# Editing a nanobody against an acyl carrier protein

The starting design is a 113-residue nanobody that rests all three of its binding loops, CDR1 to CDR3, on a mostly helical face of an acyl carrier protein from Eubacteriales.

Target sequence: MMKTLRERVLQILQEVRHDVDFEKETKLIDDGILDSFDIIAVVSELNENFEIEITADELEPENFNTLDAVVELVESLQ

Starting nanobody: QVQLQESGGGLVQPGGSLRLSCAASGTPLSPFGVGWYRQAPGKERELVASILVFEGIKYAESVEGRFTISRDNVKNTLYLQMNSLKPEDTAMYYCRDEFSGSWGQGTQVTVSS

Predicted structure:
Amino acid sequence: MMKTLRERVLQILQEVRHDVDFEKETKLIDDGILDSFDIIAVVSELNENFEIEITADELEPENFNTLDAVVELVESLQ
Amino acid sequence: QVQLQESGGGLVQPGGSLRLSCAASGTPLSPFGVGWYRQAPGKERELVASILVFEGIKYAESVEGRFTISRDNVKNTLYLQMNSLKPEDTAMYYCRDEFSGSWGQGTQVTVSS
């Protein structure tokens, strides 16, 4: 019945970019698949939906290159 | 909530220079993205220059080489240095915190002989 954290994060990413296969991509930032405005939207939605605060300290490509990295970031800030 | 106030606009002759300031208060300017936009009468608001997460500094083609965006995190202020101004640069200039979506009230730049 309830969605896992991973499923919730995936849904948020897909709402920002429905054309991206987030389960398979490993270089979302490094290959420019997500642009800066995509990341701004993603961070805003994550902060709102999970009541967390992603700050400058977390702005590293390794935190955003994969779905699993984003999930780990959200977990660490909860 | 970030509050933004632009200043530094005015009347200048073609070829002149102006430096716009955007003082932020309430909260720091976002590390995710900040930008300068402009809107001339009867036209859509357009991006002029930005500092964006991961991508860095970007300029509109029409101003590249003439305008320089910078920020001072100690003063919590965003700047736009505008050199070699042309009549077509005439517009209301706005700063924006891209994360919060907040806009300043604008400062008028008029380039006329």

Numbering is sequential along each chain and follows no antibody scheme. The binder's CDR2 covers the target's Ser36 and a hydrophobic patch around Ile39, Leu59 and Phe64. CDR1 lies against the target's Ile40, Val43 and Ala56, while CDR3 reaches its Phe37 and Ser44. All structures and binding outcomes here are computed predictions, not measurements. Each variant is built from, and compared with, the best design so far, called the reference.

## 1. Positions 32 and 55

Binder Phe32 touches target Ile40, Val43, Ile54 and Leu59, while binder Glu55 hydrogen-bonds to target Ser36. Would changing phenylalanine 32 to tryptophan and glutamate 55 to proline be a step backward?

Yes, predicted binding worsens sharply, and no reliable pose emerges. Tryptophan may be too bulky, and proline cannot supply glutamate's hydrogen bonds; either could be responsible.

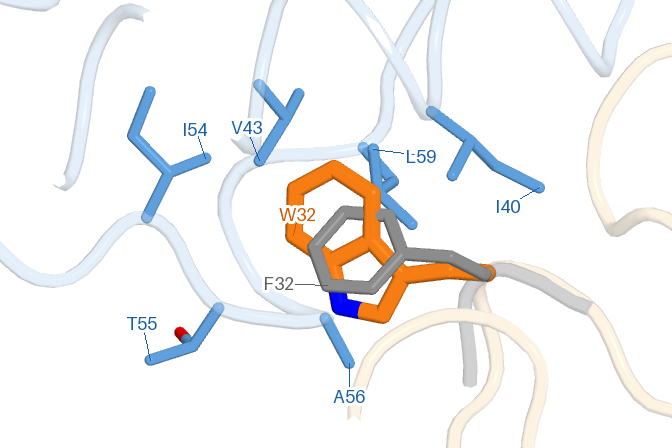
Phenylalanine 32 to tryptophan near target Ile40, Val43 and Leu59, with the old side chain gray, the new one orange and target residues blue. Each close-up shows one of several predicted models, with close polar atoms joined by dashes; the text counts only contacts that most of the models share.

## 2. Positions 33 and 98

Binder Gly33 grazes target Ile40, and binder Glu98 rests on target Phe37. Is it true that changing glycine 33 to glutamate and glutamate 98 to aspartate would leave binding unaffected?

No, predicted binding drops steeply, and the nanobody's placement becomes uncertain. A charge beside Ile40 may be costly, or the shorter aspartate may miss Phe37.

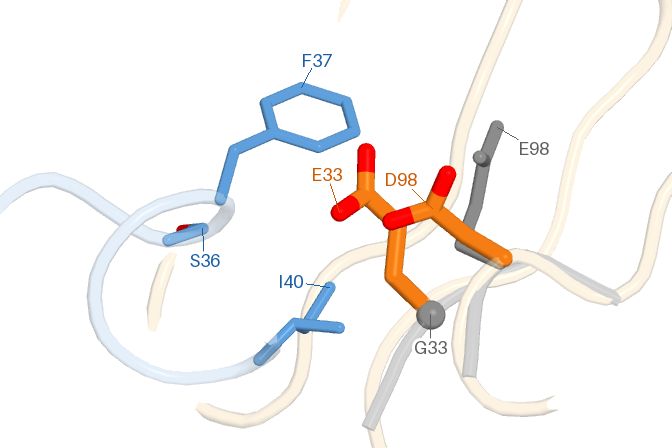
Glycine 33 to glutamate and glutamate 98 to aspartate, overlaid on the reference pose near target Ser36, Phe37 and Ile40.

## 3. Positions 55 and 99

Binder Glu55 holds target Ser36, and binder Phe99 lies against target Val43 and Ser44. Can you tell whether changing glutamate 55 to asparagine and phenylalanine 99 to proline improves or worsens binding?

It greatly worsens predicted binding, leaving no trustworthy pose. Asparagine may fall short of Ser36, while proline removes an aromatic surface and could bend CDR3.

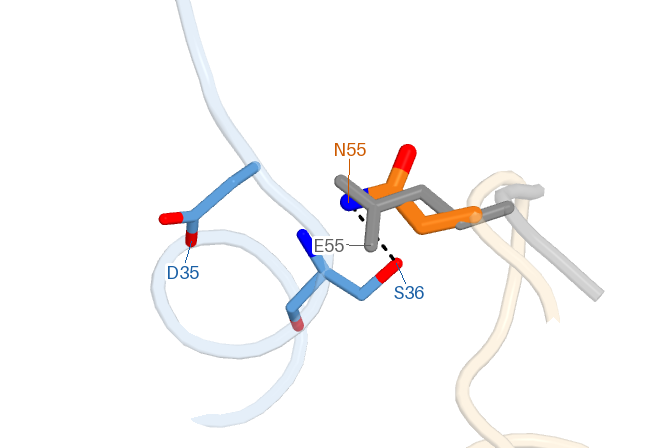
Glutamate 55 to asparagine beside target Asp35 and Ser36.

## 4. Position 55

Binder Glu55 hydrogen-bonds to both the backbone and side chain of target Ser36. Would changing glutamate 55 to leucine be a gain or a loss?

A large predicted loss, with no convincing docked arrangement. Leucine's side chain cannot accept hydrogen bonds, so this lone edit suggests that those bonds help anchor CDR2.

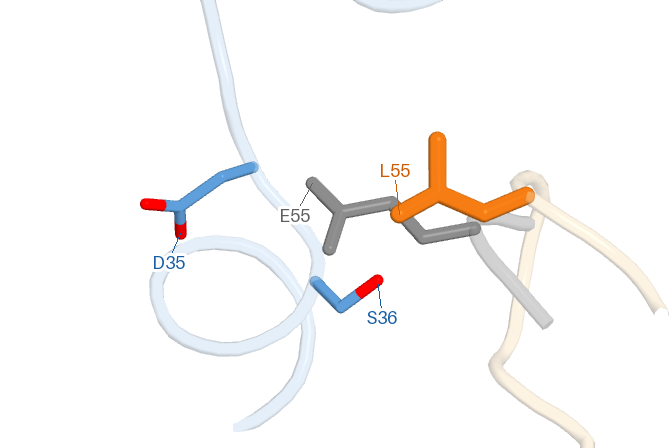
Glutamate 55 to leucine beside target Asp35 and Ser36.

## 5. Position 54

Binder Phe54 nestles among target Ile29, Ile39, Leu59, Glu60, Pro61 and Phe64. If phenylalanine 54 to methionine were adopted, would it be worth keeping?

No, predicted binding declines sharply, and the pose is unresolved. Methionine is also hydrophobic, so this pocket probably needs the breadth and rigidity of a ring.

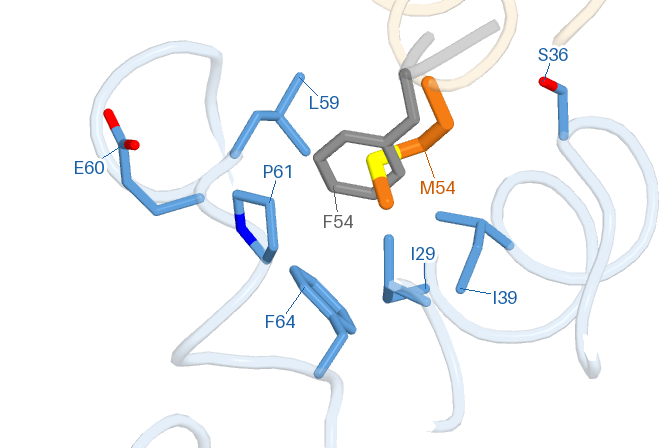
Phenylalanine 54 to methionine, overlaid on the reference pose among target Ile29, Ile39, Leu59 and Phe64.

## 6. Positions 52 and 55

Binder Leu52 contacts target Ser36 and Phe37, and binder Glu55 bonds to that same serine. Would changing leucine 52 to tyrosine and glutamate 55 to tyrosine be a step backward?

Yes, modelled binding is far weaker, without a dependable pose. Two large rings may crowd Ser36, although losing the glutamate could be explanation enough.

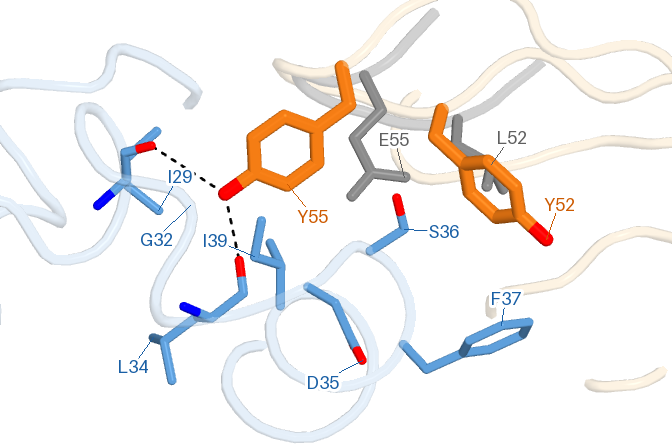
Leucine 52 to tyrosine and glutamate 55 to tyrosine around target Asp35, Ser36 and Phe37.

## 7. Position 56

Binder Gly56 has no consistent contact with the target. Is it true that changing glycine 56 to aspartate would leave binding unaffected?

No, predicted binding falls heavily, and the nanobody cannot be placed reliably. Direct contacts do not explain this. Perhaps CDR2 needs glycine's backbone freedom, or the acidic target repels the added charge.

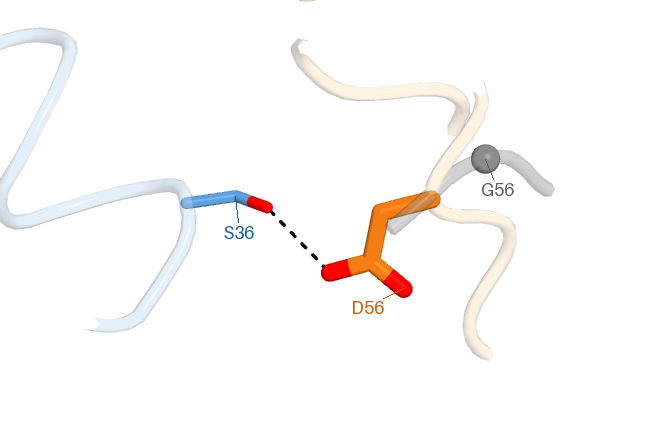
Glycine 56 to aspartate, shown with target Ser36.

## 8. Positions 32 and 52

Binder Phe32 meets target Ile40, Val43, Ile54 and Leu59; binder Leu52 meets target Ser36 and Phe37. Can you tell whether changing phenylalanine 32 to glutamine and leucine 52 to methionine improves or worsens binding?

It improves predicted binding, and this variant becomes the reference. Gln32 keeps only Ile40 and Leu59, while Met52 retains leucine's partners. More flexible side chains may fit more comfortably, but neither edit can be credited alone.

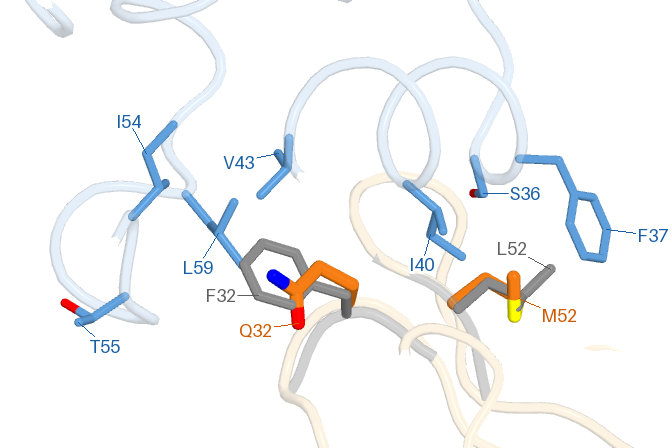
Phenylalanine 32 to glutamine and leucine 52 to methionine near target Ser36, Phe37, Ile40 and Leu59.

## 9. Positions 31 and 98

Binder Pro31 sits on target Ala56 and Leu59, while binder Glu98 now only brushes target Phe37 and Ile40. Would changing proline 31 to tyrosine and glutamate 98 to tyrosine be a gain or a loss?

A large predicted loss. Tyr98 leans on Phe37, and Tyr31 keeps Ala56 but loses Leu59. Giving up proline's fit and stiffness may outweigh anything the rings add.

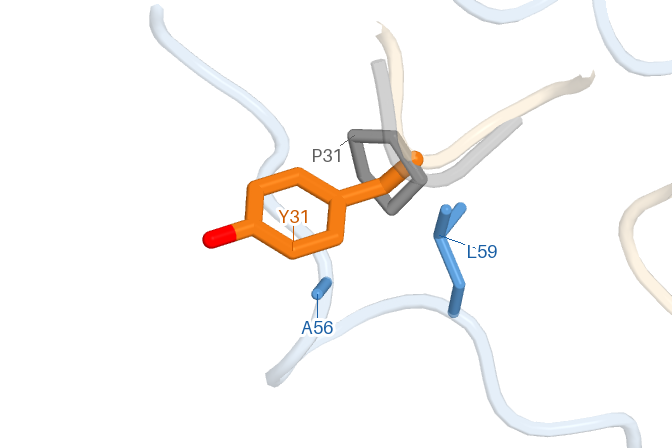
Proline 31 to tyrosine beside target Ala56 and Leu59.

## 10. Position 99

Binder Phe99 lies against target Val43 and Ser44. If phenylalanine 99 to tyrosine were adopted, would it be worth keeping?

Yes, predicted binding improves, and the edit joins the reference. Tyr99 preserves both contacts and adds a hydrogen bond to target Asn47. The likely benefit is a hydroxyl that reaches a polar partner further along the helix while the ring stays packed.

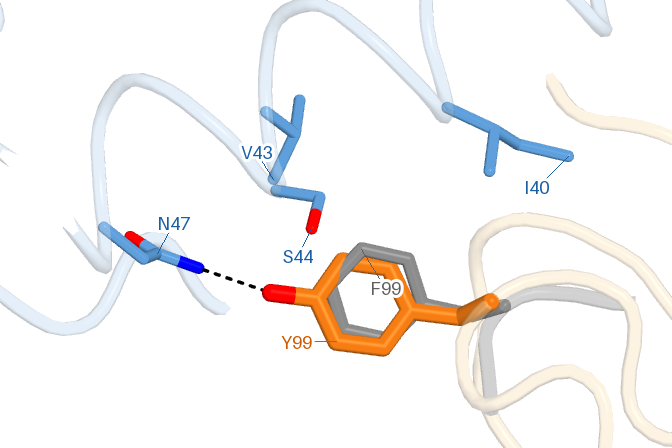
Phenylalanine 99 to tyrosine beside target Val43, Ser44 and Asn47.

## 11. Positions 98 and 99

In this reference, binder Glu98 rests on target Phe37, and binder Tyr99 engages target Val43, Ser44 and Asn47. Would changing glutamate 98 to leucine and tyrosine 99 to aspartate be a step backward?

Yes, computed binding is far worse, with no settled pose. Replacing a ring with a charge beside Val43 is a plausible cause, though leucine may contribute.

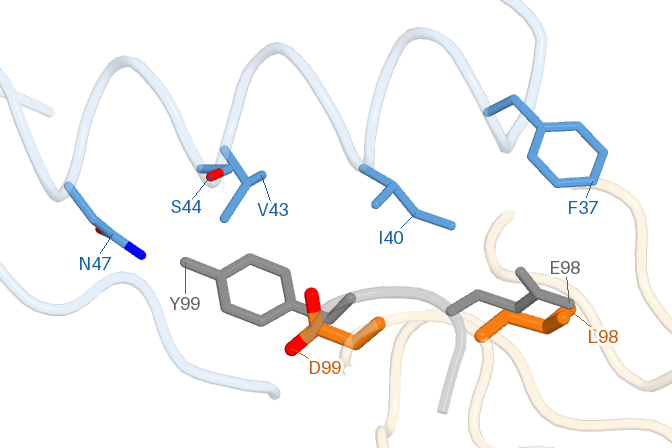
Glutamate 98 to leucine and tyrosine 99 to aspartate near target Phe37, Val43 and Asn47.

## 12. Positions 54 and 99

Binder Phe54 fills the pocket around target Ile39 and Phe64, and binder Tyr99 bonds to target Asn47. Is it true that changing phenylalanine 54 to methionine and tyrosine 99 to phenylalanine would leave binding unaffected?

No, predicted binding drops sharply, and the docking is uncertain. Both edits probably hurt: one repeats variant 5, and the other undoes variant 10.

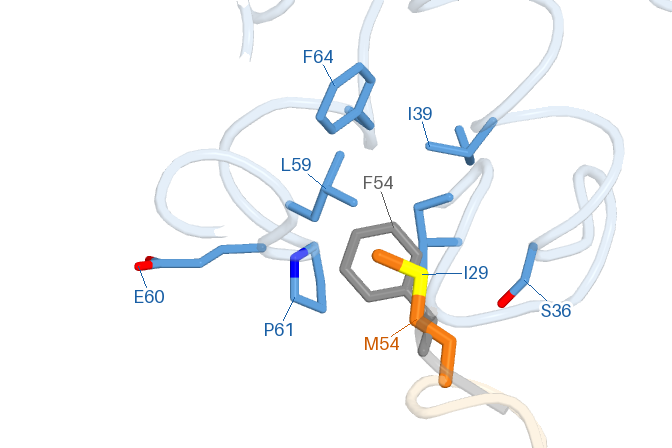
Phenylalanine 54 to methionine among target Ile29, Ile39, Pro61 and Phe64.

## 13. Positions 32 and 58

Binder Gln32 touches target Ile40 and Leu59, while binder Lys58 has no lasting target contact. Can you tell whether changing glutamine 32 to leucine and lysine 58 to asparagine improves or worsens binding?

It improves predicted binding, and both edits enter the reference. Leu32 keeps glutamine's partners and adds target Val43, while Asn58 also lacks a steady contact. Leucine plausibly suits this nonpolar surface better, but an indirect effect of Asn58 remains possible.

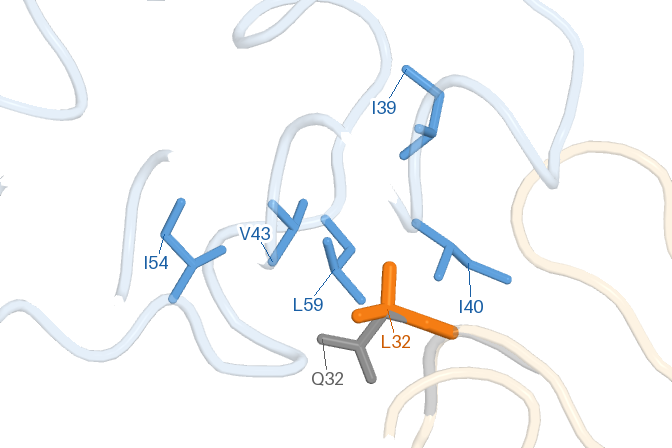
Glutamine 32 to leucine near target Ile40, Val43 and Leu59.

## 14. Position 54

Binder Phe54 contacts the pocket that includes target Ile39, Leu59 and Phe64. Would changing phenylalanine 54 to tryptophan be a gain or a loss?

A large predicted loss. Trp54 keeps the pocket contacts and even hydrogen-bonds to the backbone of Leu59, but binder Val53 loses its packing against target Ser36 and Ile39. The larger ring seems to fit at its neighbor's expense.

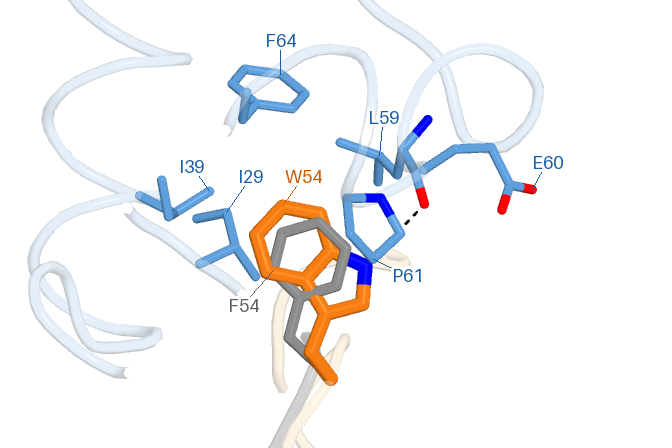
Phenylalanine 54 to tryptophan among target Ile29, Ile39, Leu59 and Phe64.

## 15. Position 54

The ring of binder Phe54 also reaches target Ile29, Glu60 and Pro61. If phenylalanine 54 to glycine were adopted, would it be worth keeping?

No, expected binding declines steeply, and no credible pose remains. Removing the side chain presumably empties the pocket and loosens the loop.

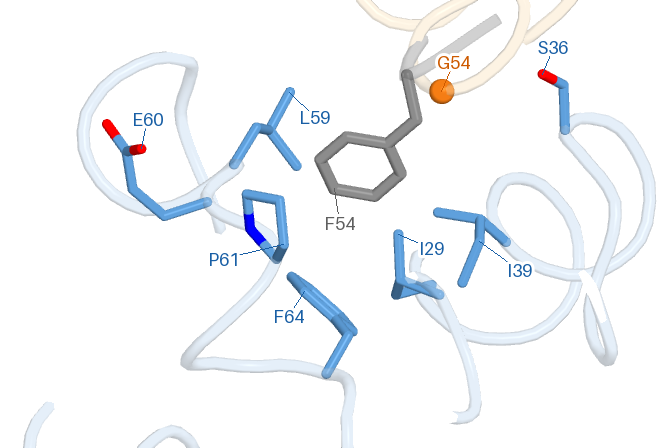
Phenylalanine 54 to glycine, overlaid on the reference pose among target Ile29, Ile39, Pro61 and Phe64.

## 16. Position 53

Binder Val53 fits against target Ser36, Ile39 and Leu59, and its backbone hydrogen-bonds to that serine. Would changing valine 53 to isoleucine be a step backward?

Yes, predicted binding worsens greatly. Ile53 retains the hydrogen bond and both hydrophobic partners, but no longer packs against Ser36. The site may be too tight for even one more carbon.

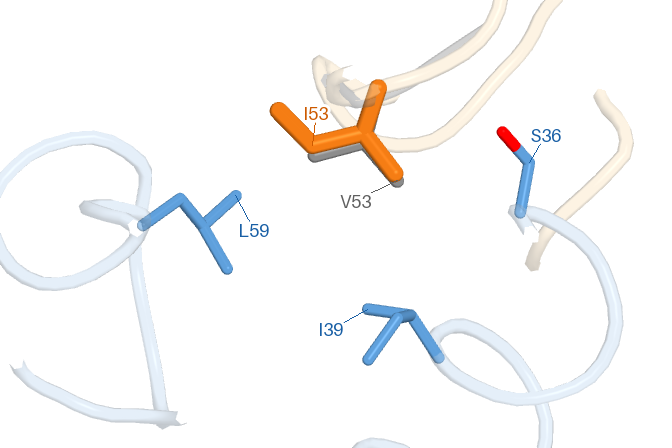
Valine 53 to isoleucine beside target Ser36, Ile39 and Leu59.

## 17. Position 31

Binder Pro31 rests against target Ala56 and Leu59. Is it true that changing proline 31 to threonine would leave binding unaffected?

No, predicted binding drops a long way. Thr31 merely skims Ala56. Binder Leu32 loses target Val43, and binder Val53 stops packing against target Ser36 and Ile39. Meanwhile, binder Leu47 gains target Phe37, and binder Tyr99 gains target Ile40. Such scattered changes suggest that proline helps set how the whole nanobody sits.

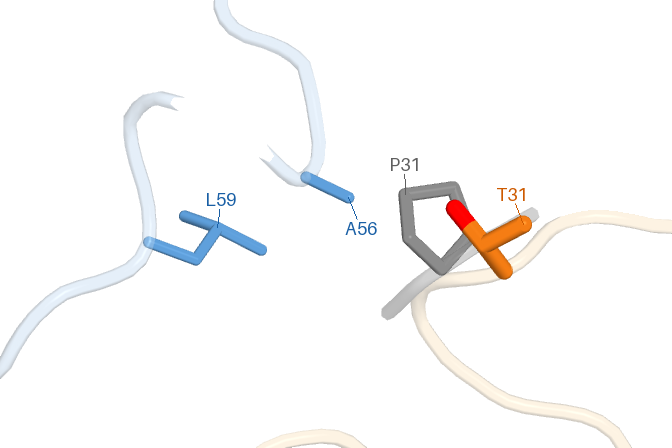
Proline 31 to threonine beside target Ala56 and Leu59.

## 18. Positions 52 and 55

Binder Met52 covers target Ser36 and Phe37, and binder Glu55 hydrogen-bonds to the serine. Can you tell whether changing methionine 52 to proline and glutamate 55 to leucine improves or worsens binding?

It severely worsens predicted binding, and the pose becomes unreliable. Leucine was already damaging alone in variant 4, and proline may also distort CDR2.

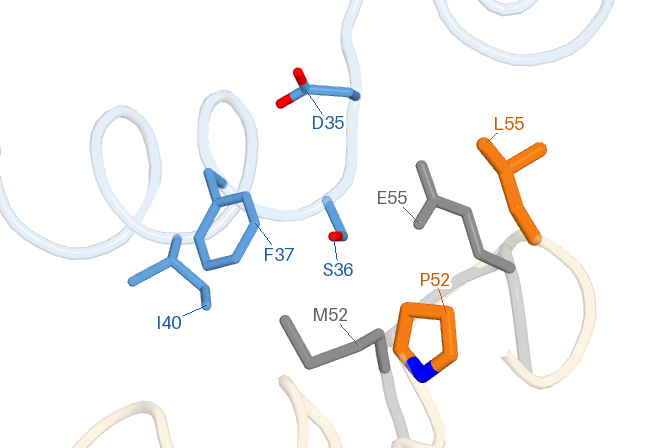
Methionine 52 to proline and glutamate 55 to leucine near target Asp35, Ser36 and Phe37.

## 19. Position 31

Binder Pro31 touches two nonpolar target residues, Ala56 and Leu59. Would changing proline 31 to isoleucine be a gain or a loss?

A predicted loss, though milder than with threonine. Ile31 keeps both partners, so the contacts do not explain the decline. Isoleucine may replace proline's hydrophobic surface without replacing its restraint on the backbone.

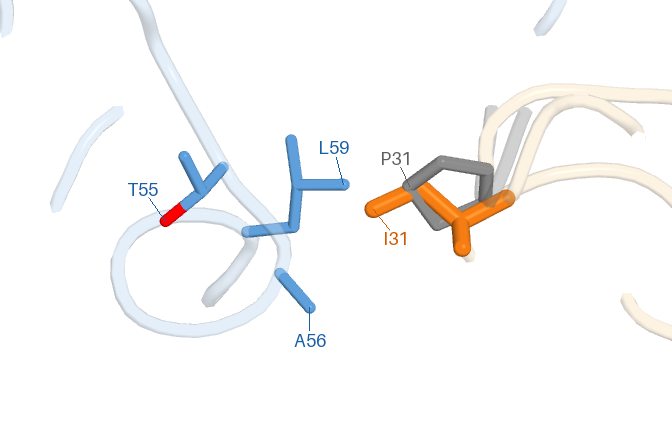
Proline 31 to isoleucine beside target Thr55, Ala56 and Leu59.

## The final design and what the target favors

The best design is variant 13, with a confidently modelled interface and far better predicted binding than the start. It carries Leu32, Met52, Asn58 and Tyr99.

Final sequence: QVQLQESGGGLVQPGGSLRLSCAASGTPLSPLGVGWYRQAPGKERELVASIMVFEGINYAESVEGRFTISRDNVKNTLYLQMNSLKPEDTAMYYCRDEYSGSWGQGTQVTVSS

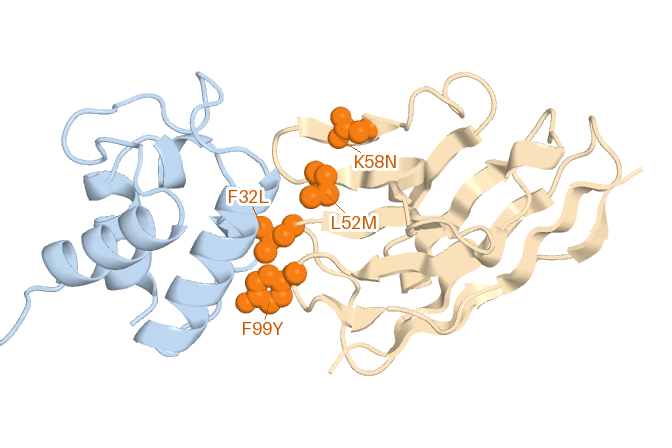
The final complex, with the target pale blue, the binder pale orange and side chains that differ from the start as orange spheres.

The predictions favor a closely fitted CDR2. Binder Phe54 suits the pocket around target Ile29, Ile39, Leu59 and Phe64 better than methionine, glycine or tryptophan does. Target Ser36 is best served by hydrogen bonds from the binder's Glu55 side chain and Val53 backbone, with valine preferred over the larger isoleucine. Binder Met52 fits beside target Phe37.

In the binder's other loops, the predictions favor a rigid proline at 31 and a tyrosine at 99, whose ring covers target Val43 while its hydroxyl reaches target Asn47. A medium-sized hydrophobic leucine suits binder position 32, although its benefit, like those of Met52 and Asn58, is never isolated.

They disfavor extra bulk at binder positions 53 and 54, loss of the ring at 54 or the carboxylate at 55, aspartate in place of Gly56, and replacement of Pro31. On this target, an added contact appears to pay only when the neighboring residues keep their fit.